The target is a minimal CRISPR polymerase domain-containing protein from Thermogemmatispora.

Target sequence: MGVIEHRSGYQVERVYGIDGDKIGARLEALFIQNDLAEIRRFSQRVTEAMEEIKRLIKCNDGDIVFCSGDSILFLGNFEDEWCRWILQRFAELTGCTASMGVGESPQEAYLGLKLAKAVGGGALIYYRQWETCP

Starting nanobody, numbered sequentially along the chain: QVQLVESGGGLVQVGGSLRLSCVVSGSSIEYSLLGWYRQAPGKRREMVADIYLEDNPTYAGSVKGRFTISRDNAKKTSYLQMNNVKPEDTGVYYCRLLGPKTYWGQGTQVTVSS

Here is the predicted structure of the unmutated complex.
Amino acid sequence: MGVIEHRSGYQVERVYGIDGDKIGARLEALFIQNDLAEIRRFSQRVTEAMEEIKRLIKCNDGDIVFCSGDSILFLGNFEDEWCRWILQRFAELTGCTASMGVGESPQEAYLGLKLAKAVGGGALIYYRQWETCP
Amino acid sequence: QVQLVESGGGLVQVGGSLRLSCVVSGSSIEYSLLGWYRQAPGKRREMVADIYLEDNPTYAGSVKGRFTISRDNAKKTSYLQMNNVKPEDTGVYYCRLLGPKTYWGQGTQVTVSS
Repeated sequence: MGVIEHRSGYQVERVYGIDGDKIGARLEALFIQNDLAEIRRFSQRVTEAMEEIKRLIKCNDGDIVFCSGDSILFLGNFEDEWCRWILQRFAELTGCTASMGVGESPQEAYLGLKLAKAVGGGALIYYRQWETCP
Repeated sequence: QVQLVESGGGLVQVGGSLRLSCVVSGSSIEYSLLGWYRQAPGKRREMVADIYLEDNPTYAGSVKGRFTISRDNAKKTSYLQMNNVKPEDTGVYYCRLLGPKTYWGQGTQVTVSS
């Protein structure tokens, strides 16, 4: 049996995981190029992007559970278009895409995020795991 | 309940100007993307302009340089200043608020006459 969506008029709070794509690899390339000025500029852009996205989440009734580096785990009830706008905003600010996984648990959000990365990044994946009943 | 109400539409001569307003009730607009969209008869609704926070608005290429989007957070209002209007600007203009959900106004008719 697949995932059963909740019925209209009843909202289940969802778990969202967002993570920048290839941020570490981009920074590593800059280290190899010995470009301190661009390392500083890129790091600043990522930091500023993360701060803005956290503010967008909080100001729109989201609950930030975890934020570290280029990753955020948050709770709320957000439509696809808002989520895609958040990903677009990250790309505009940093020049790198970001991916988002969505589920009804931290595990599902994480697995959705891993799948988004696996399909090439820049993706929004809603993931639901089939549970075995006792 | 979030509600968006547009005003300021009407008849305007080619080359003229018109200012649209959108008042938002039931929500803060401070950290939301505000936009204006339009729909000409027989065509799909298209983005005209978007603005987030105070700076860096985005415009459709067809209106860049002629239209200006702005916002007043204290009044919960978005504005679209339409200058040097052309016949192809004719259509219904919709205000949009992008938050956790997407909200639309009822639309206001703009008709450009020669």

All the structures here, and the effects of every mutation, are computed predictions rather than measurements.

## Trial 1: CDR2 and CDR3

The binder's Pro100 rests on target Asn60 and Phe78 and pairs backbones with Glu79, while its Gly99 and Asp55 make little or no contact. What would you anticipate from mutating aspartate 55 to asparagine, glycine 99 to serine and proline 100 to serine?

Predicted binding improves, and this becomes the template. Ser100 keeps the Phe78 and Glu79 contacts and adds a backbone hydrogen bond with Asn60. Removing proline's ring may let the loop settle, though the three mutations share the credit.

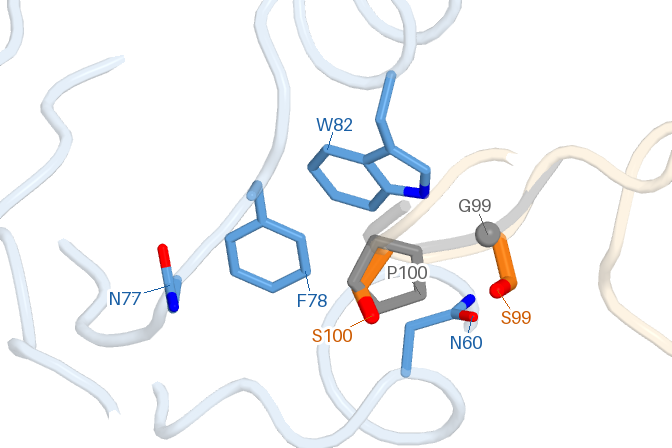
Binder mutations Pro100Ser and Gly99Ser near target Asn60, Phe78 and Trp82, with old side chains gray, new ones orange and target residues blue. Each close-up shows one of several predicted models, with close polar atoms joined by dashes; a bond that most other predictions lack is treated as absent in the text.

## Trial 2: Arg96 and Leu98

Binder Arg96 forms a salt bridge with target Glu81, and binder Leu98 lies against Glu81, Trp82 and Trp85. Does changing arginine 96 to lysine and leucine 98 to phenylalanine compromise recognition?

Yes, predicted recognition suffers badly, so the template stays. Both positions keep their partners, but binder Leu33 loses target Trp85, perhaps displaced by the larger ring.

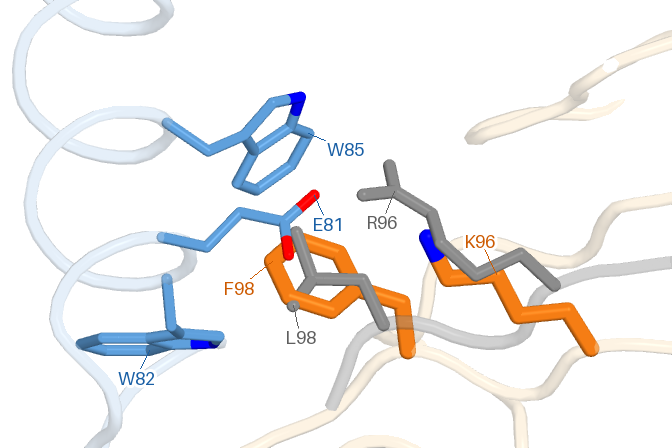
Leu98Phe and Arg96Lys beside target Glu81, Trp82 and Trp85.

## Trial 3: Tyr52 and Thr102

Binder Tyr52 hydrogen-bonds to target Glu52 and leans on Leu56, Trp85 and Arg89, while binder Thr102 bonds to target Glu79. Is tyrosine 52 to valine with threonine 102 to histidine a downgrade?

Yes, a large predicted downgrade, with no reliable placement on the target. Valine may be too short to span this patch, though the histidine could also be responsible.

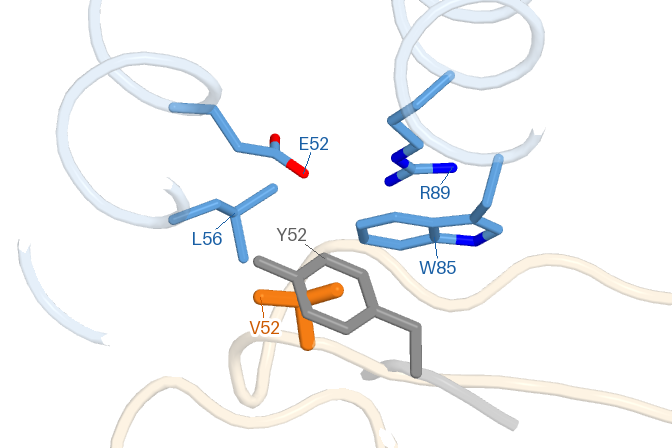
Tyr52Val with target Glu52, Leu56, Trp85 and Arg89.

## Trial 4: Asn56 and Ser99

Binder Asn56 grazes target Arg89 and Glu92, and binder Ser99 brushes target Asn60 and Trp82. Will the target be bound less tightly after asparagine 56 to phenylalanine and serine 99 to glycine?

Yes, far less tightly in the prediction. Phe56 only skims Arg89, and Gly99 gains a backbone hydrogen bond with Trp82. These contacts don't explain the drop.

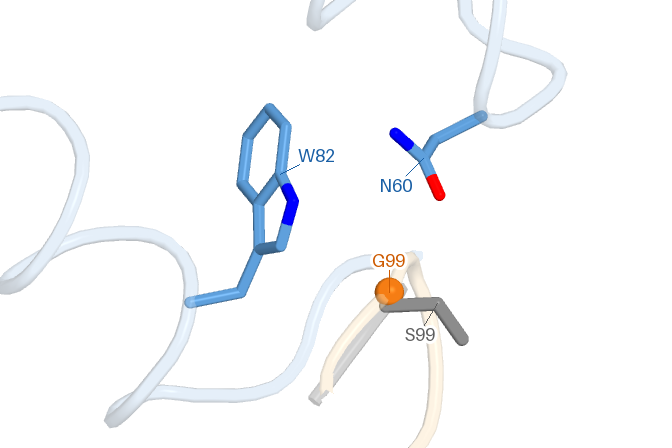
Ser99Gly near target Asn60 and Trp82.

## Trial 5: All three loops

Binder Tyr31 covers target Arg55, Leu56 and Cys59, with a backbone bond to Asn60. Binder Leu53 grazes target Arg89, and Ser100 sits on target Phe78. What do you expect from tyrosine 31 to arginine, leucine 53 to isoleucine and serine 100 to proline?

Predicted binding declines steeply, and no convincing complex forms. Arginine brings a positive charge toward target Arg55, and proline may stiffen CDR3 again; either could hurt.

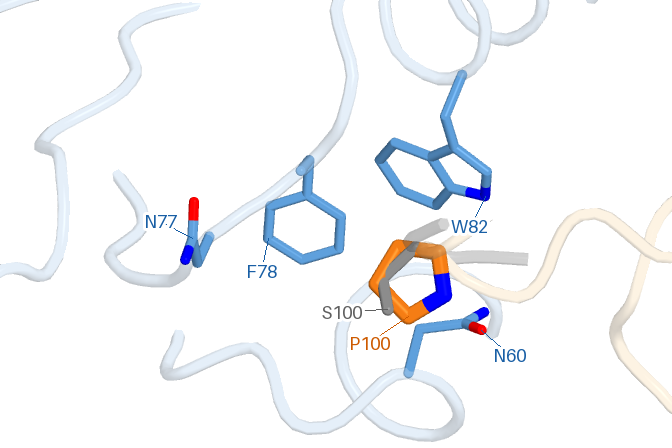
Ser100Pro among target Asn60, Phe78 and Trp82.

## Trial 6: Both tyrosines and Ser99

The binder's Tyr31 and Tyr52 both touch target Leu56, while its Ser99 lies near target Asn60. Do tyrosine 31 to tryptophan, tyrosine 52 to leucine and serine 99 to aspartate compromise recognition?

Yes, severely, in the prediction, which finds no dependable pose. Reshaping both contacts with this helix while adding a charge may be too much at once.

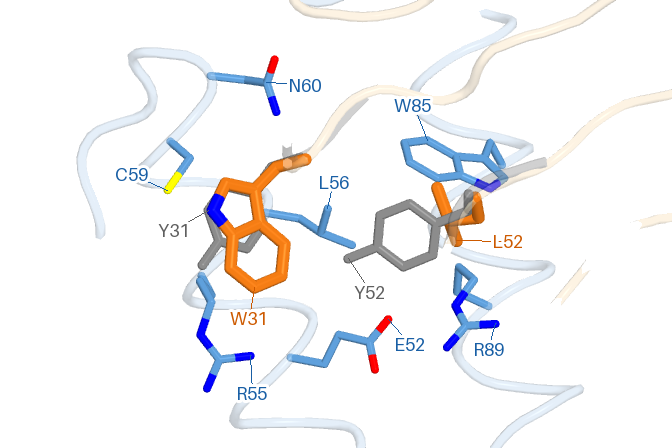
Tyr31Trp and Tyr52Leu, laid onto the template's pose, against target Arg55, Leu56 and Trp85.

## Trial 7: Tyr52, Leu53 and Thr102

Binder Tyr52 reaches from target Glu52 and Leu56 to Trp85, binder Leu53 skims target Arg89, and binder Thr102 holds target Glu79. Should tyrosine 52 to histidine, leucine 53 to aspartate and threonine 102 to proline count as a downgrade?

Yes, the variant is predicted to be worse. His52 keeps the Glu52 bond but loses Leu56, and Asp53 makes no lasting contact. Pro102 loses the Glu79 bonds, probably because proline has neither a backbone NH nor a hydroxyl.

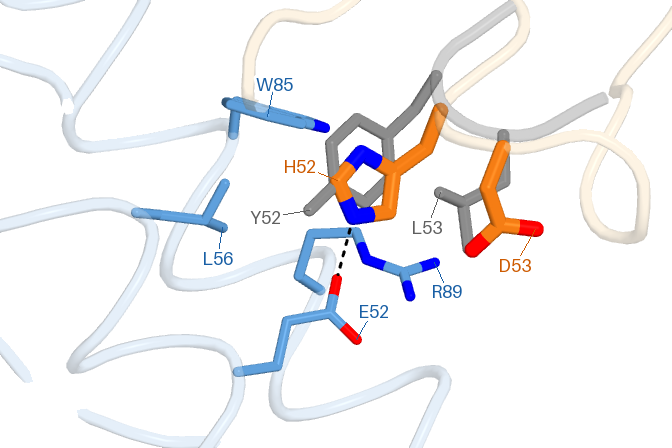
Tyr52His and Leu53Asp near target Glu52, Leu56, Trp85 and Arg89.

## Trial 8: Arg96 and Ser100

Binder Arg96 pairs with target Glu81, and binder Ser100 touches target Asn60, Phe78 and Glu79. Will binding loosen after arginine 96 to tyrosine and serine 100 to glycine?

No, predicted binding is about equal, and the template stays. The salt bridge and Phe78 contact vanish, but Gly100 keeps the backbone bonds, and binder Ser99 gains a bond to target Asn60. Backbone pairing may matter more here than either side chain.

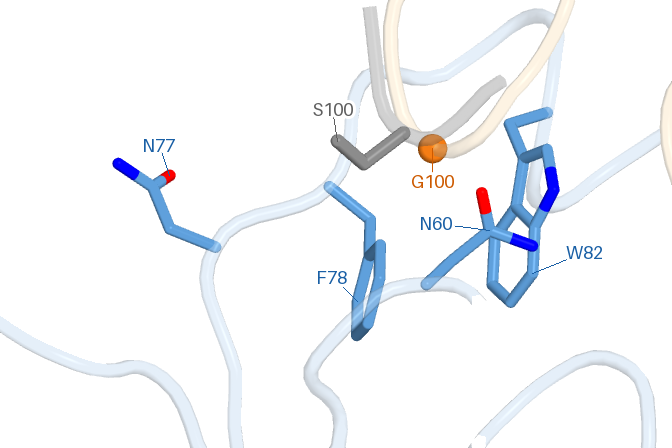
Ser100Gly near target Asn60 and Phe78.

## Trial 9: Tyr31 and the CDR3 tip

Binder Tyr31 spans target Arg55, Leu56 and Cys59, while binder Ser99 and Ser100 sit by target Asn60. What would follow from tyrosine 31 to asparagine, serine 99 to glycine and serine 100 to arginine?

A decline in predicted binding. Gly99 and Arg100 preserve the old contacts, whereas Asn31 bonds to Arg55 but loses Leu56 and Asn60. That makes the missing ring the likeliest cause.

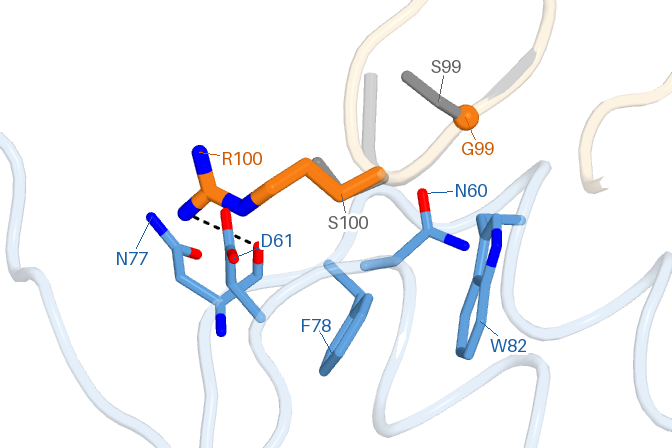
Ser100Arg and Ser99Gly near target Asn60, Phe78 and Trp82.

## Trial 10: Leu53 and Asn56

Binder Leu53 and Asn56 both hover at the edge of target Arg89. Does mutating leucine 53 to lysine and asparagine 56 to aspartate compromise recognition?

No, predicted recognition improves, and this is the new template. Asp56 forms a salt bridge with Arg89, despite lying near the like-charged target Glu92, and Lys53 approaches target Glu52. Matching charges at the rim plausibly helps.

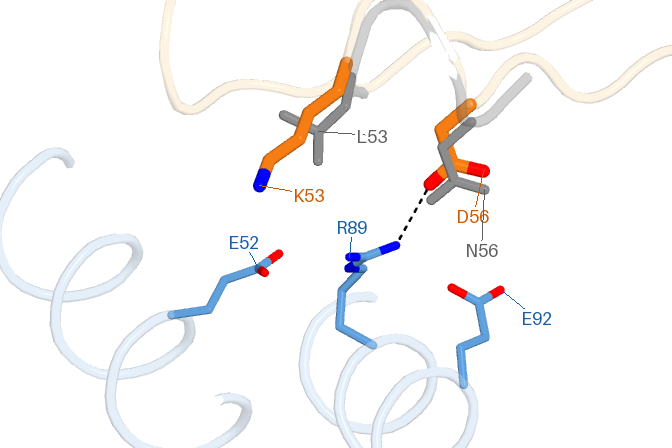
Asn56Asp and Leu53Lys with target Glu52, Arg89 and Glu92.

## Trial 11: Lys53 and Arg96

Binder Lys53 grazes target Glu52, and binder Arg96 pairs with target Glu81. Is lysine 53 to tyrosine with arginine 96 to asparagine a step down?

Yes, a big predicted step down. Tyr53 bonds to Glu52 and lies on target Arg89, but binder Asp56 loses its bridge to that arginine, and Asn96 hardly reaches Glu81. Losing the Glu81 bridge was tolerated in trial 8, so the disturbance at Arg89 may contribute.

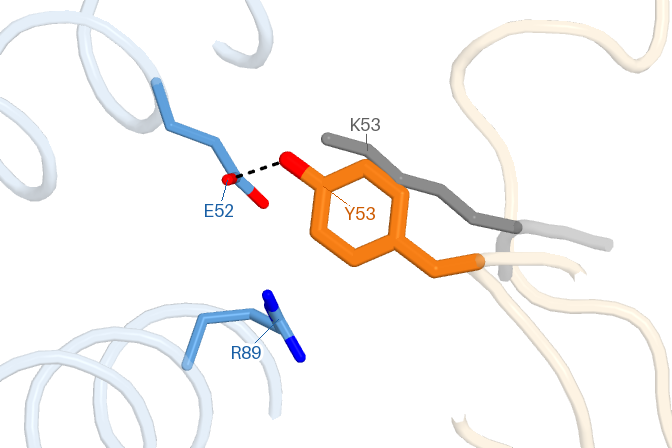
Lys53Tyr beside target Glu52 and Arg89.

## Trial 12: Two leucines

Binder Leu33 and Leu98 both press on target Trp85, and Leu98 also meets Glu81 and Trp82. Will the target be held less tightly after leucine 33 to methionine and leucine 98 to histidine?

Yes, predicted binding is much weaker, with no trustworthy pose. The tryptophans probably prefer compact, greasy partners to a polar ring.

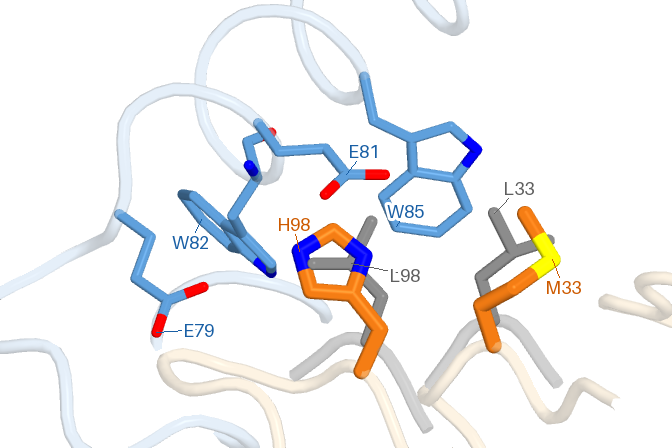
Leu98His and Leu33Met near target Glu81, Trp82 and Trp85.

## Trial 13: Tyr52 and Ser99

Binder Tyr52 contacts target Glu52, Leu56, Trp85 and Arg89, while binder Ser99 brushes target Asn60 and Trp82. What would you anticipate from tyrosine 52 to leucine and serine 99 to phenylalanine?

Essentially no predicted change, so the template stands. Leu52 keeps only Leu56 and Trp85, but Phe99 settles on target Asn60 and Asp61, and binder Tyr31 picks up target Glu52. These gains may compensate, and leucine 52 alone seems unlikely to explain trial 6.

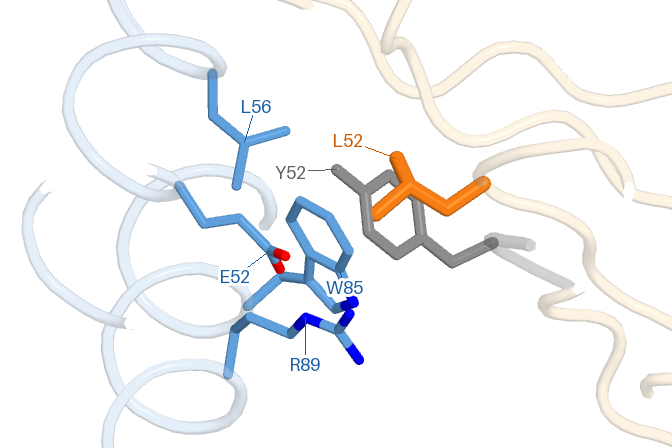
Tyr52Leu with target Glu52, Leu56, Trp85 and Arg89.

## Trial 14: Tyr31, Arg96 and Ser99

Binder Tyr31 lies along the target's Arg55 helix, binder Arg96 pairs with target Glu81, and binder Ser99 makes only glancing contact. Do tyrosine 31 to histidine, arginine 96 to methionine and serine 99 to asparagine compromise recognition?

Yes, predicted recognition falls sharply, leaving the pose uncertain. Positions 96 and 99 have tolerated other changes, so suspicion falls on losing Tyr31.

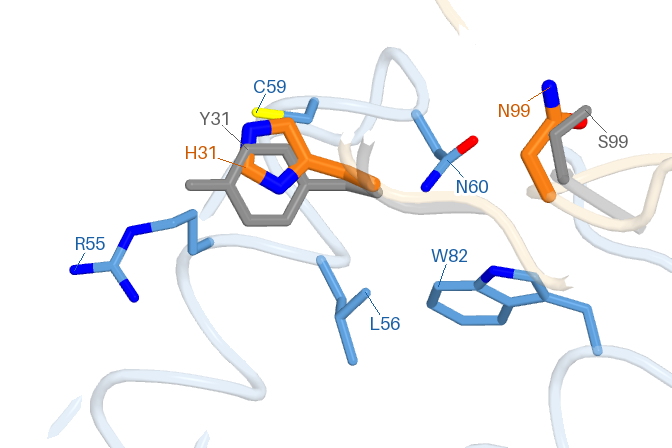
Tyr31His and Ser99Asn, laid onto the template's pose, near target Arg55, Leu56 and Asn60.

## Trial 15: Tyr52 and Ser100

Binder Tyr52 bonds to target Glu52, and binder Ser100 pairs backbones with target Glu79. Is tyrosine 52 to tryptophan with serine 100 to proline a downgrade?

Yes, a major one in the prediction. Trp52 touches only target Leu56 and Trp85, Pro100 loses the Glu79 pairing, and binder Leu98 slips off Trp85. Added bulk and a stiffer loop may together shift the binder.

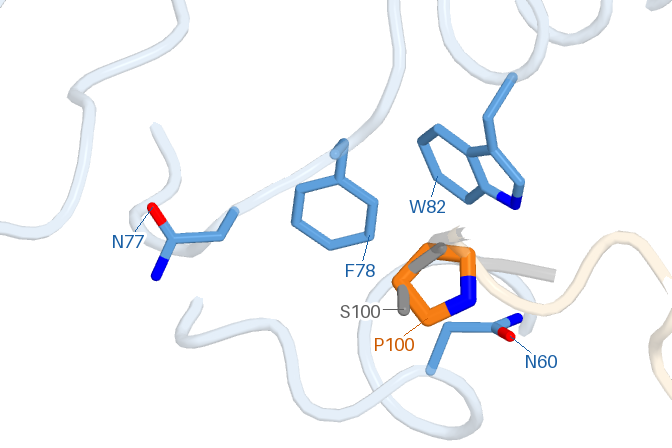
Ser100Pro against target Asn60, Phe78 and Trp82.

## Trial 16: Tyr31, Leu98 and Lys101

Binder Tyr31 covers target Leu56, binder Leu98 meets the target tryptophans, and binder Lys101 rests on target Glu79. Will binding weaken after tyrosine 31 to asparagine, leucine 98 to tyrosine and lysine 101 to asparagine?

Yes, the predicted loss is large, and no credible complex emerges. Asn31 and a ring at 98 both appeared in earlier losses, and their effects may add up.

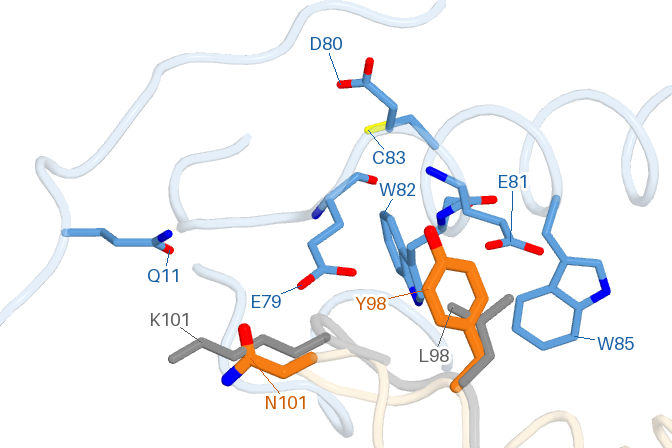
Leu98Tyr and Lys101Asn, laid onto the template's pose, near target Glu79, Trp82 and Trp85.

## Trial 17: Glu54 and Arg96

Binder Glu54 has no lasting target contact, and binder Arg96 bridges to target Glu81. What would you expect from glutamate 54 to proline and arginine 96 to lysine?

Predicted binding improves, making this the template. Lys96 keeps the bridge, and binder Thr102 trades a hydrogen bond to target Glu79 for one to Glu81, although binder Asp56 loses target Arg89. Pro54 stays clear of the target but may steady CDR2. Lysine's showing here points to Phe98 as the trouble in trial 2.

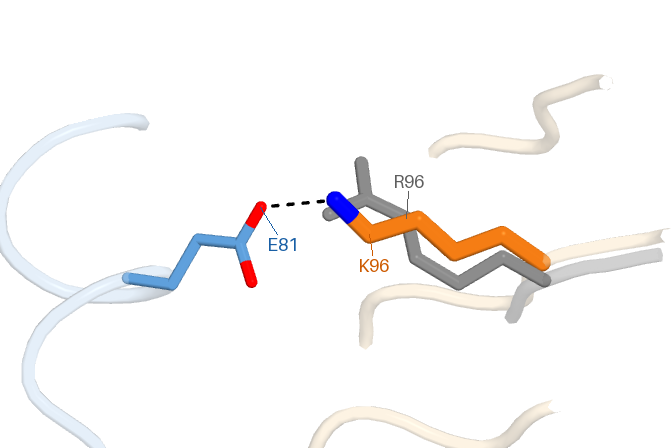
Arg96Lys beside target Glu81.

## What this target wants

The best design combines the mutations of trials 1, 10 and 17. It is predicted to bind far better than the start, with a confidently modelled interface.

Final sequence: QVQLVESGGGLVQVGGSLRLSCVVSGSSIEYSLLGWYRQAPGKRREMVADIYKPNDPTYAGSVKGRFTISRDNAKKTSYLQMNNVKPEDTGVYYCKLLSSKTYWGQGTQVTVSS

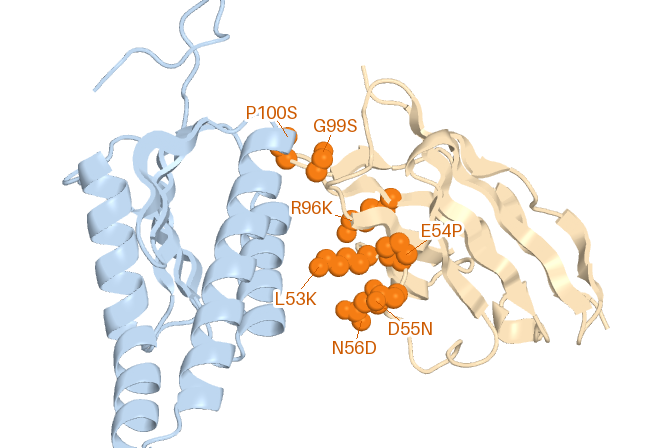
The final complex, with the target pale blue, the binder pale orange and side chains that differ from the start as orange spheres.

The predictions favor a hydrophobic center: binder Tyr31 across target Arg55, Leu56 and Cys59, binder Leu33 and Leu98 on target Trp85, and binder Tyr52 between target Leu56 and Trp85. Leucine can serve at 52, at least alongside Phe99.

In CDR3, they favor backbone bonds to target Glu79 from a small residue at 100 and threonine at 102, with Lys101 alongside. At the rim, they favor positive charges, with binder Lys53 and Lys96 pairing with target Glu52 and Glu81, although the Glu81 bridge is not always needed.

They discourage replacing Tyr31, putting a ring at 98, and placing proline at 100 or 102. Every trial combined mutations, so these preferences remain inferences.